Q: What stands out at the binding site on this target?
A: A glutamine, set in a strand among greasy neighbors. The target is a Suppressor of fused-like domain-containing protein from the fungus Sporisorium, and the binder is a small designed protein.

Target sequence: MAQRALFQVVQFGQVPGETGWTALATLGLNQYPTCSAQSGKDVHQELVLILPTTSAPGPFPLVLQQIGTQVVRSGQAVLRGEFLELDPPRPFVPDSELTAFFATFPSYLPDAFNTYHGPEFDVIFAWLIPIAPSELAFVKNEGWSKFEDLLVKQDPNLPDLRCSPLVLS

Starting binder, the first template: TVDIEYTAKSRESLEFILDMLRTFAGDDAKLYTEEDGELRPYTRVRLDDPVIEESGGRFTLRIRVPPEQ

Folding the sequences together gives this model.
């Protein structure tokens, strides 16, 4: 009985048009359809995490593998405005406040991460931004739209958010 | 050297995997796969005549990732 990974993680050497940034993405997660909690429709997706090249890869290939595995096991899609915690909850990096991911619209992703339009279904990318427990609480209490407004206002270059929580007032 | 196999009910899912691999092939990219409970990195992923095969209502794509030199 061969043990086989459900999918792989790829680290791109260079993100076109984004000097100084490194992308990590799942490869093959789309093989496992998930369900949108809001529409009930099947979703085929891959997950993307973007980091400063000087911080890559750190523990994030393993973190991304773990979240991708949680997505497969739950069968729940991760769509814009939704969030995901590691199970059990824990910091992604030792001594970090970051414990969860928020899925947002991929405004900085290169064309390689555009929706893939196949004859039977599309494959979409979910851009994950690491967030702190205070930010997760904000999303739960105030809604994802207000959180996205704060992201744009306080950090218009979203890839720089991975290490610093927002000022929530 | 590791052999990675994808099996899917849809050729389309495997064609997408090939498109992603072609996007980073030849770049200084890394592929991570879990082996015996460990996540191991590989470089220089090459697509030497990849073939998607159909058998028993399923599609299979196999790729070979050589060790780093």
């Amino acid at each position: 009985m061969a043990q086989r990974a459900l999918f792989q993680v790829v680290q791109f050497g260079q993100v076109p048009g984004e000097t100084g940034w490194t992308a990590l993405a799942t490869l093959g997660l789309n093989q496992y359809p998930t369900c949108s909690a809001q529409s009930g429709k099947d979703v085929h997706q891959e997950l993307v995490l973007i980091l400063p090249t000087t911080s890559a890869p750190g523990p994030f290939p393993l973190v991304l593998q773990q979240i991708g595995t949680q997505v497969v096991r739950s069968g729940q899609a991760v769509l814009r405005g939704e969030f995901l915690e590691l199970d059990p909850p824990r910091p992604f990096v030792p001594d970090s406040e970051l414990t969860a991911f928020f899925a947002t619209f991929p405004s900085y992703l290169p064309d390689a991460f555009n929706t893939y339009h196949g004859p039977e279904f599309d494959v979409i990318f979910a851009w994950l931004i690491p967030i702190a427990p205070s930010e997760l609480a904000f999303v739960k209490n105030e809604g994802w739209s207000k959180f996205e407004d704060l992201l744009v206002k306080q950090d218009p270059n979203l890839p720089d958010l991975r290490c610093s929580p927002l000022v929530l007032s | 050297t590791v052999d990675i196999e994808y099996t899917a009910k849809s050729r389309e899912s495997l064609e997408f995997i090939l498109d992603m691999l072609r996007t980073f092939a030849g770049d200084d990219a890394k592929l991570y796969t879990e082996e015996d409970g460990e996540l191991r990195p590989y470089t220089r992923v090459r697509l030497d005549d990849p073939v998607i095969e159909e058998s028993g209502g399923r599609f299979t794509l196999r790729i070979r990732v050589p060790p780093e030199q």

Q: Which residue is that, and how does the starting binder meet it?
A: It is the target's Q8. In the starting model, the binder's Y6 and T33 hydrogen-bond to it, while I4 and L31 rest against it. Further along, binder K30 and Y32 pair backbone to backbone with target Q11 and V9. The binder's first helix covers target L27, Y116 and F125 and the loop from G118 to F121. All structures and outcomes here are computed, not measured, so real binding remains unknown.

Q: Could you give me your verdict on S13Q with K30R: a help, a hindrance, or neither for binding the target?
A: A hindrance, by prediction. On the helix, S13 hydrogen-bonds to target N30; Q13 reaches the backbone of E120 and F121 instead. R30 keeps the strand pairing with Q11. The pose shifts, though, and binder Y6 loses Q8, which may be the cost. The template stays as it was.

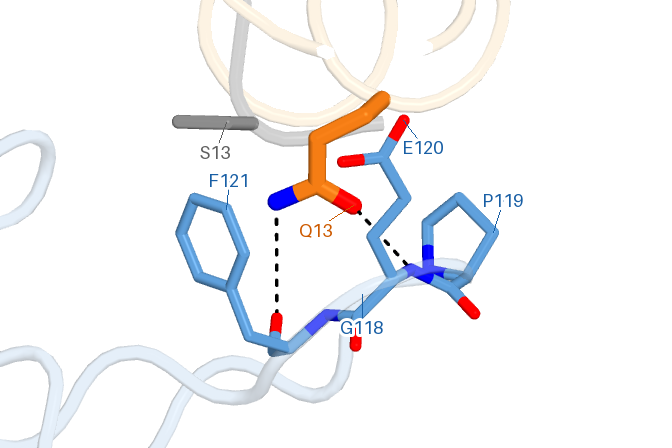
S13Q, with the old side chain in gray, the new one in orange and target residues G118, P119, E120 and F121 in blue. These views use one predicted model apiece and draw its polar contacts as dashes; only those that persist from model to model count as bonds in the text.

Q: Is the variant with E12Y and S13G an improvement over the template for binding the target?
A: No, it's predicted to be on par, so the template stays. E12 hydrogen-bonds to the backbone of target E120 and F121, but its charge sits close to E120's like charge. Y12 removes that charge and leans on Y116, G118, P119 and F121. G13 all but gives up N30. Gain and loss plausibly cancel.

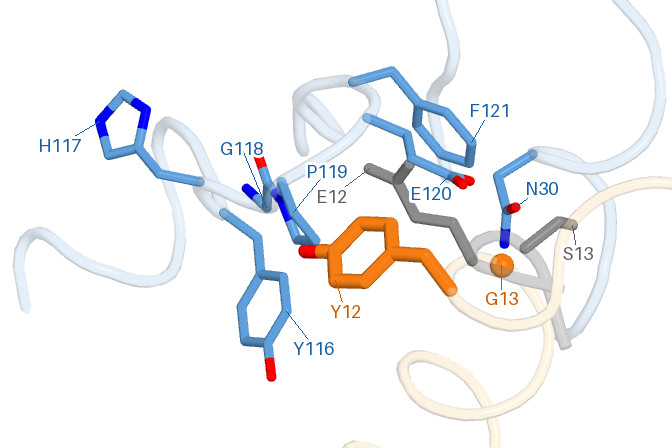
E12Y and S13G, shown with target residues N30, Y116, H117, G118, P119, E120 and F121.

Q: Would E15R, F16I, K30Y and Y32E together be considered an affinity-maturing change?
A: No, they erode affinity, and by a wide margin in the prediction. The template's F16 fills a pocket lined by target N30, E46, Y116, V123 and F125, and its Y32 covers V9 and P61 while bonding to Q11. The mutated binder settles into no reliable pose, so its new contacts can't be read. Losing two aromatic rings at once is a likely factor, but the round can't separate the mutations. None is kept.

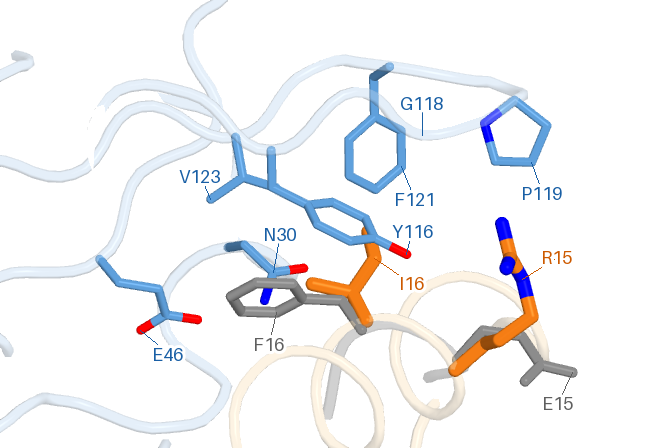
F16I and E15R, shown with target residues N30, E46, Y116, G118, P119, F121 and V123.

Q: What about T7E with E15I: a help, a hindrance, or neither?
A: Neither, really, according to the model. Position 7 gains a hydrogen bond to target Q31, but from its backbone, not from the new glutamate side chain. Position 15 only grazes Y116 before and after. Side chains that do so little at the interface probably have little to change. The template is unchanged.

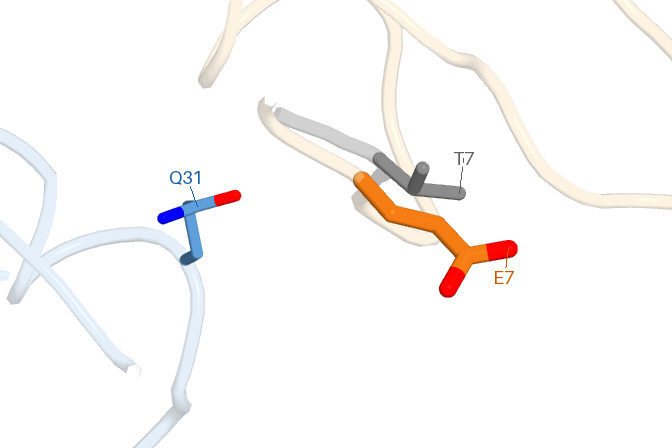
T7E, shown with target residue Q31.

Q: Is the K30I and E34L variant an improvement over the template?
A: Yes, a predicted improvement, and both mutations are carried forward. I30 keeps K30's backbone pairing with target Q11 and adds side-chain packing on that residue. L34 touches Q3 and A5 only lightly, much as E34 touches A5. Trading charge for greasy surface beside the strand may be what helps, though the two mutations arrive together.

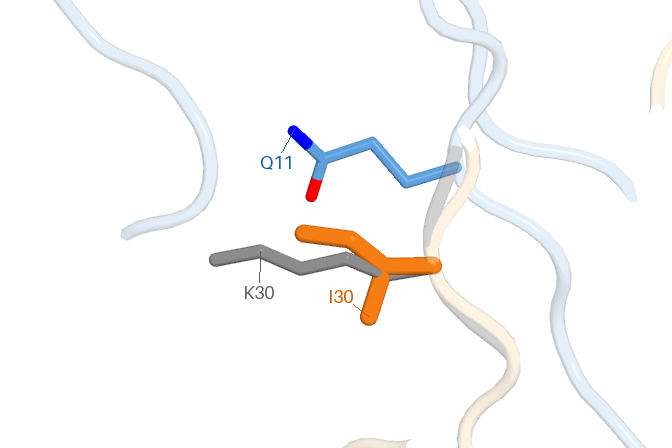
K30I, shown with target residue Q11.

Q: Would K9P, S13Q, M20F and F24A together count as affinity-maturing?
A: Yes, they mature affinity in the prediction, and all four join the template. M20 meets target L27 and F125; F20 meets those plus V10, F12 and F113, as a flat aromatic ring might among greasy neighbors. A24 still touches F12 despite its smaller size. P9 settles on E120 and F121, and Q13 trades N30 for hydrogen bonds to the backbone of those same two residues. S13Q also appears in the losing first round, so its effect seems to depend on its company. No single mutation can claim the gain.

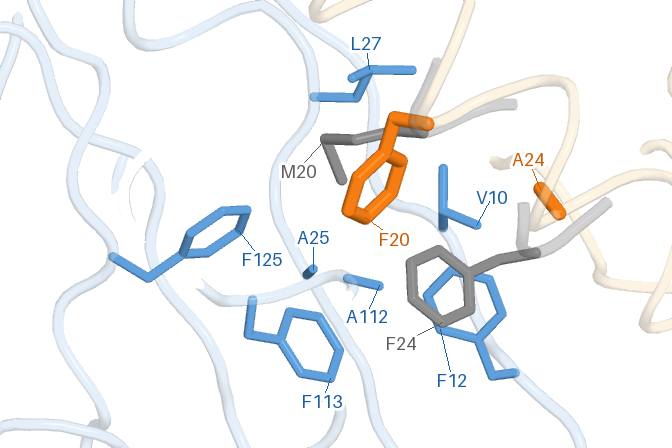
M20F and F24A, shown with target residues V10, F12, A25, L27, A112, F113 and F125.

Q: Could you give me your verdict on Y6W, E15I, F20E and L31F: a help, a hindrance, or neither?
A: A large hindrance, by prediction. E20 leaves the greasy cluster that F20 covers and touches only target Y116. W6 keeps its hydrogen bond to Q8 but loses G28 and Q31, while F31 swaps Q8 for V10 and L27. F16 also drops E46, V123 and F125. A charged side chain suits that greasy cluster poorly, a likely contributor, but the mutations aren't isolated. The template stays.

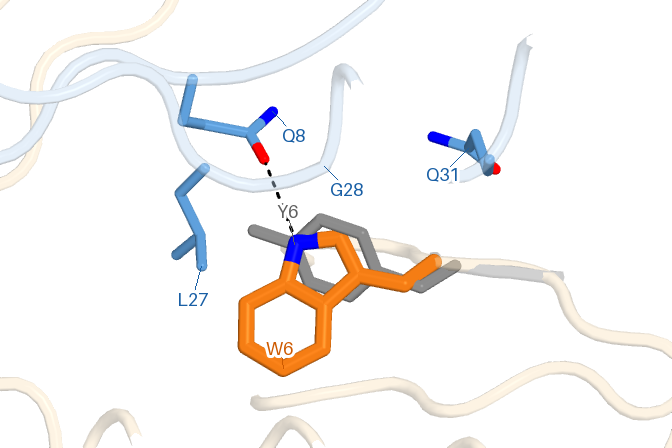
Y6W, shown with target residues Q8, L27, G28 and Q31.

Q: Is the variant with T7K, F16V, A24K and I30V an improvement over the template?
A: No, it's predicted to be a big step backward. V16 holds on to target Y116 and V123 but no longer reaches E46 or F125, as its smaller size would suggest. V30 keeps the backbone pairing with Q11 but not the side-chain packing. K7 keeps its backbone bond to Q31, and K24 still touches F12. P9 and S10 both come away from the E120 loop. Nothing is carried forward.

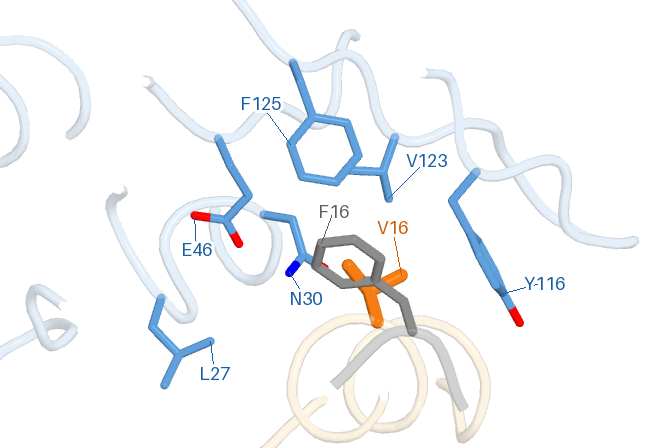
F16V, shown with target residues L27, N30, E46, Y116, V123 and F125.

Q: Would A8L, A25L, L34E and L39F be considered an affinity-maturing change?
A: No, they erode affinity heavily in the model. Several contacts grow: L8 reaches target Q31, L25 reaches F12 and A23, and F39 adds V9 to P61, L62 and Q65. E34 only brushes Q3 and Q65. Yet the pose shifts, and Y6 loses Q8 altogether. The added bulk may push the binder out of place. The template holds.

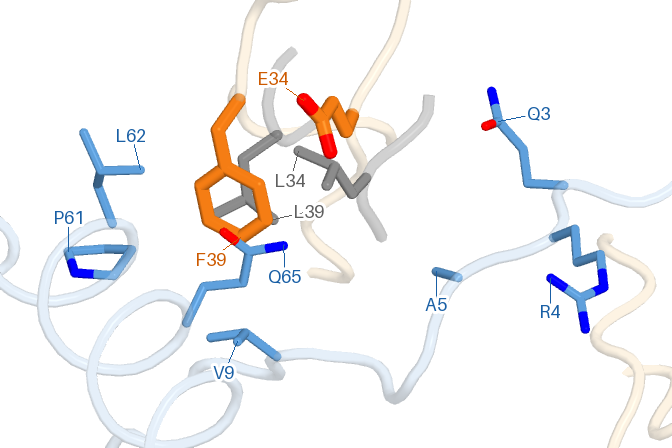
L39F and L34E, shown with target residues Q3, R4, A5, V9, P61, L62 and Q65.

Q: And Y32V with L34M: a help, a hindrance, or neither?
A: A hindrance, and a large one by prediction. The template's Y32 packs on target V9, Q11 and P61 and hydrogen-bonds to Q11, whereas L34 barely reaches A5. With the mutations, no dependable pose emerges. Valine has neither tyrosine's ring nor its hydroxyl, which may matter here, though L34M is part of the same round. Both are dropped.

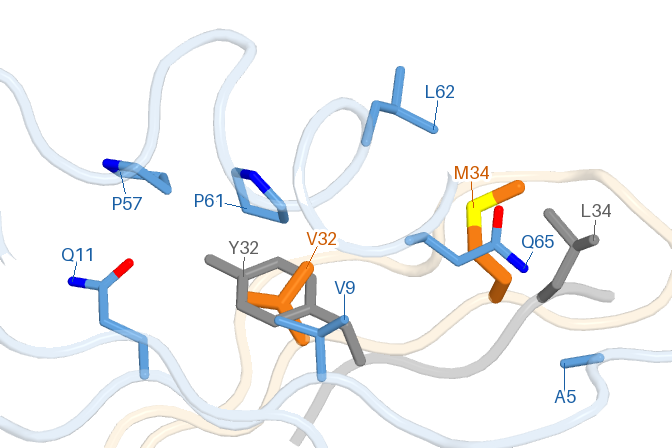
Y32V and L34M, shown with target residues A5, V9, Q11, P57, P61, L62 and Q65.

Q: Is the variant with A8L and S10A an improvement over the template?
A: No, it's a large step backward in the prediction. L8 gains target Q31, while A10 loses the contact S10 makes with E120. Q13 also loses its bond to the E120 backbone, and F16 lets go of E46 and V123. Bulk at position 8 may disturb the fit, but S10A could share the blame. The template stays.

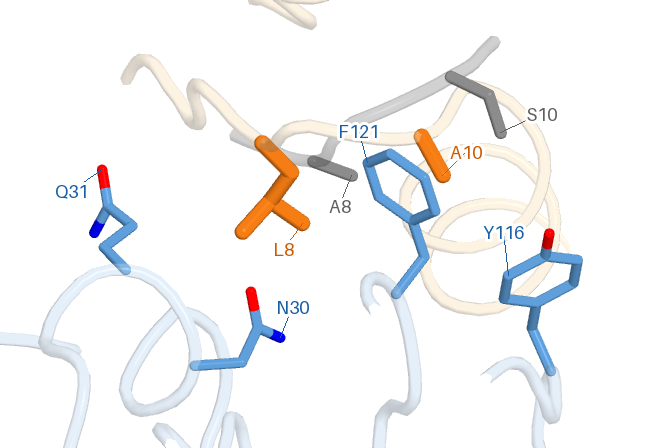
S10A and A8L, shown with target residues N30, Q31, Y116 and F121.

Q: Would I4V with S10A be considered affinity-maturing?
A: No, the pair is expected to erode affinity strongly. V4 still rests on target Q8, with less side chain to offer. A10 again lacks S10's contact with E120, and Q13 loses its hydrogen bonds to the E120 and F121 backbone. That weakened loop contact is a plausible cause, shared between two untested halves. Neither mutation is kept.

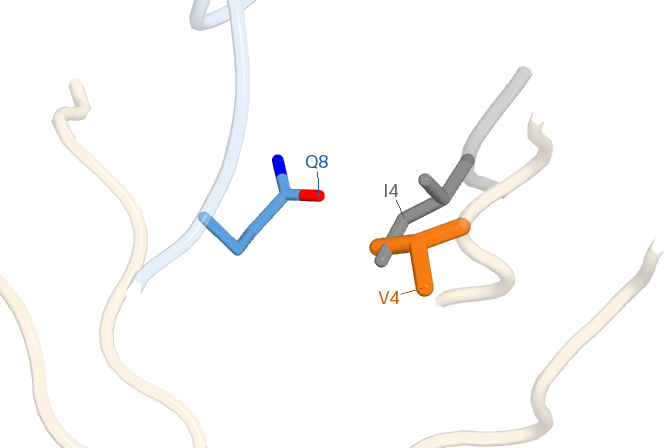
I4V, shown with target residue Q8.

Q: What is your verdict on A29G plus L39F: a help, a hindrance, or neither?
A: A hindrance, in the model's view, though not among the severest. G29 has no side chain to pack on target F12 as A29 does. F39 keeps P61, L62 and Q65 and adds V9. Meanwhile P9 and S10 lose the E120 loop, though E12 gains Y116 and G118. The extra ring contact evidently doesn't make up for the rest. The template is untouched.

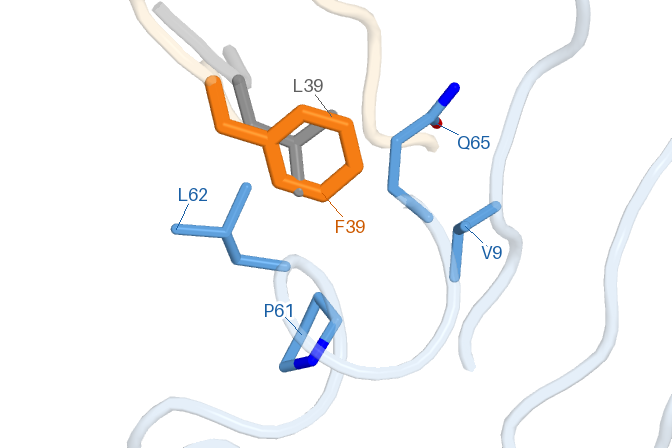
L39F, shown with target residues V9, P61, L62 and Q65.

Q: Is the L31F and L39F variant an improvement over the template?
A: No, it's predicted to be far worse. In the template, L31 sits on target Q8, and L39 on P61, L62 and Q65. The doubly mutated binder has no trustworthy pose, so the contacts can't show which change does the harm. Two larger rings may simply fit badly. The leucines remain.

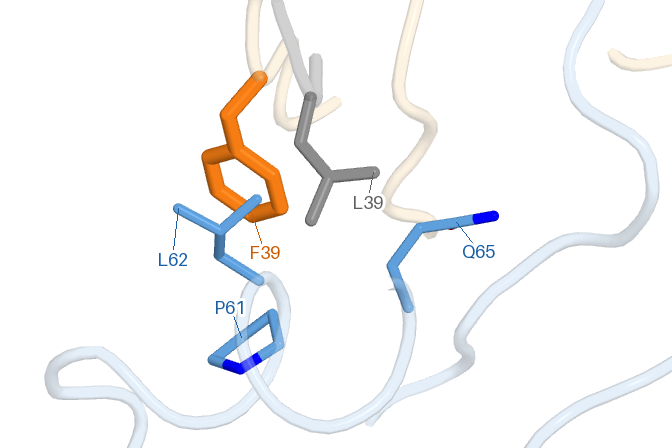
L39F, shown with target residues P61, L62 and Q65.

Q: Would I4V, F16Y, I17K and A24Q together mature affinity?
A: No, they're predicted to erode it badly. Y16 gains a hydrogen bond to target E46 but loses V123 and F125. K17 bonds to Q8 and keeps L27, yet Y6 loses its own bond to Q8. Q24 swaps F12 for A112, and V4 has no steady contact. New polar bonds seem a poor trade for greasy contact here. None is carried forward.

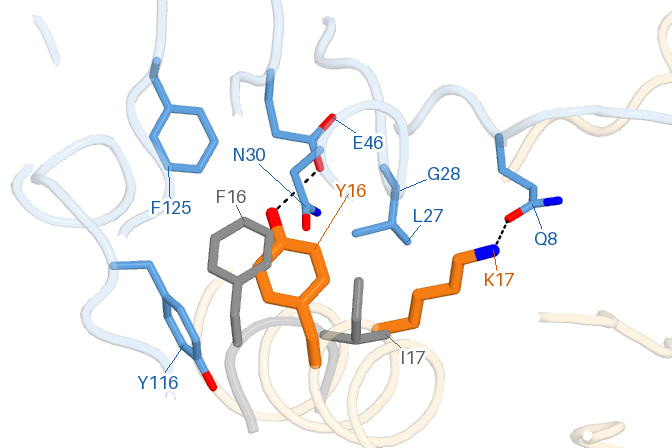
F16Y and I17K, shown with target residues Q8, L27, G28, N30, E46, Y116 and F125.

Q: How about A8L with L31F: a help, a hindrance, or neither?
A: A hindrance, with a large predicted loss. L8 only skims target N30 and Q31. F31 moves from Q8 to V10, and both S10 and Q13 lose contact with E120. The larger side chains may be hard to accommodate, but their effects can't be separated. The template stays.

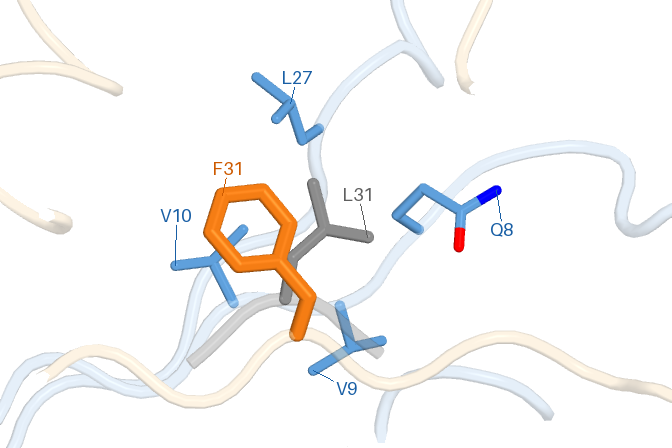
L31F, shown with target residues Q8, V9, V10 and L27.

Q: Is the variant with I17A, L21D, A24L and D27P an improvement over the template?
A: No, it's a steep step backward by prediction. A17 and D21 largely give up target L27. P27 loses both D27's packing on F12 and its hydrogen bond to the G13 backbone. L24 does gain P16 and F113, without rescuing the design. Shrinking one greasy residue and charging another plausibly weakens the helix's hold. All four are dropped.

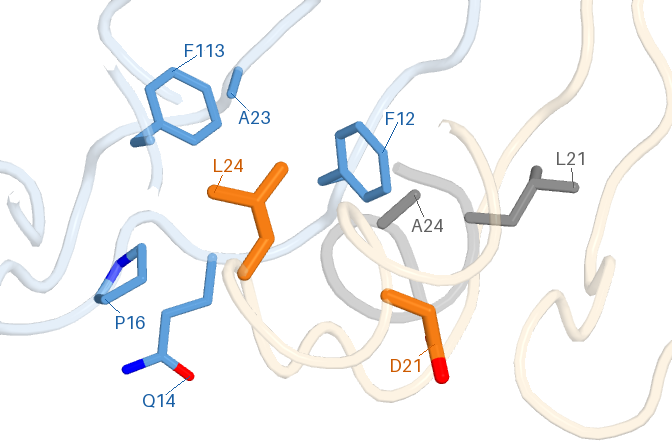
A24L and L21D, shown with target residues F12, Q14, P16, A23 and F113.

Q: Would I4V with T23A be considered an affinity-maturing change?
A: No, it's predicted to erode affinity by a large margin. V4 still packs on target Q8, and T23 makes only slight contact to begin with. P9 and S10 lose the E120 loop, but the contacts don't show why such small changes cost so much. Neither mutation is kept.

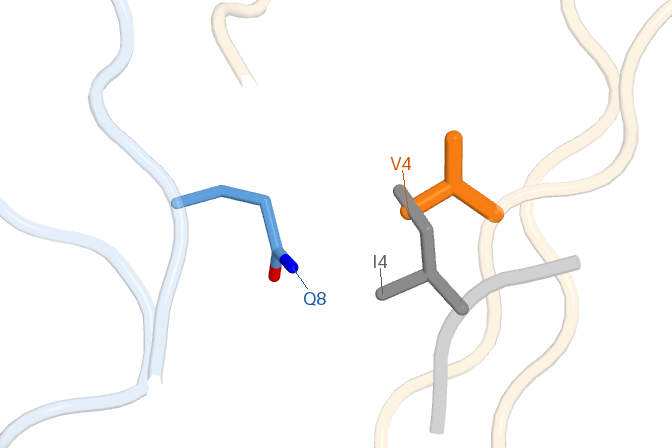
I4V, shown with target residue Q8.

Q: Which design is the overall best?
A: The template carrying K9P, S13Q, M20F, F24A, K30I and E34L, predicted to be far better than the start.

Final binder: TVDIEYTAPSREQLEFILDFLRTAAGDDAILYTLEDGELRPYTRVRLDDPVIEESGGRFTLRIRVPPEQ

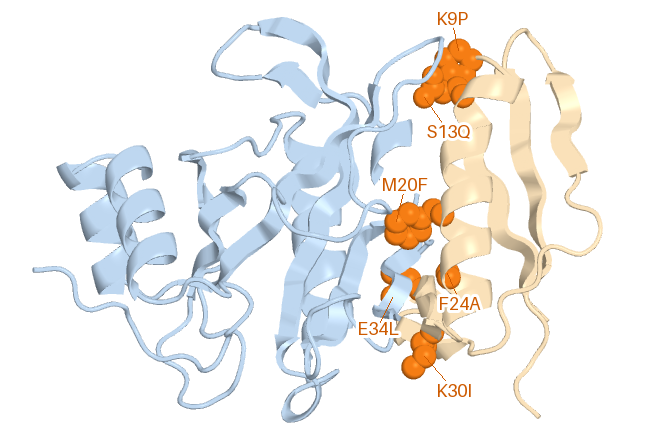
The whole final complex, with the target in pale blue, the binder in pale orange and the side chains that differ from the start as orange spheres.

Q: What does this target want from a binder?
A: The predictions favor a greasy helix face: F16 against target Y116, V123 and F125, F20 across V10, F12, L27, F113 and F125, and I17 and L21 on L27. Every replacement tried at these positions in the final template sits in a losing round. A small A24 beside F12 does well, while K, Q and L there all appear in losing rounds.

On the strands, they favor Y32 over E or V, a greasy I30 that pairs with Q11, and I4, Y6, L31 and T33 around Q8. L39 suits P61 and L62; F39 adds contact but never appears in a winning round. By the E120 loop, P9, S10 and Q13 look worth keeping together, with Q13 hydrogen-bonding to the backbone.

What to avoid, on this evidence, is charge in the greasy cluster, extra bulk at positions 8 and 31, and trimming I4. These remain cautious lessons, because every round combines mutations and none proves a single cause.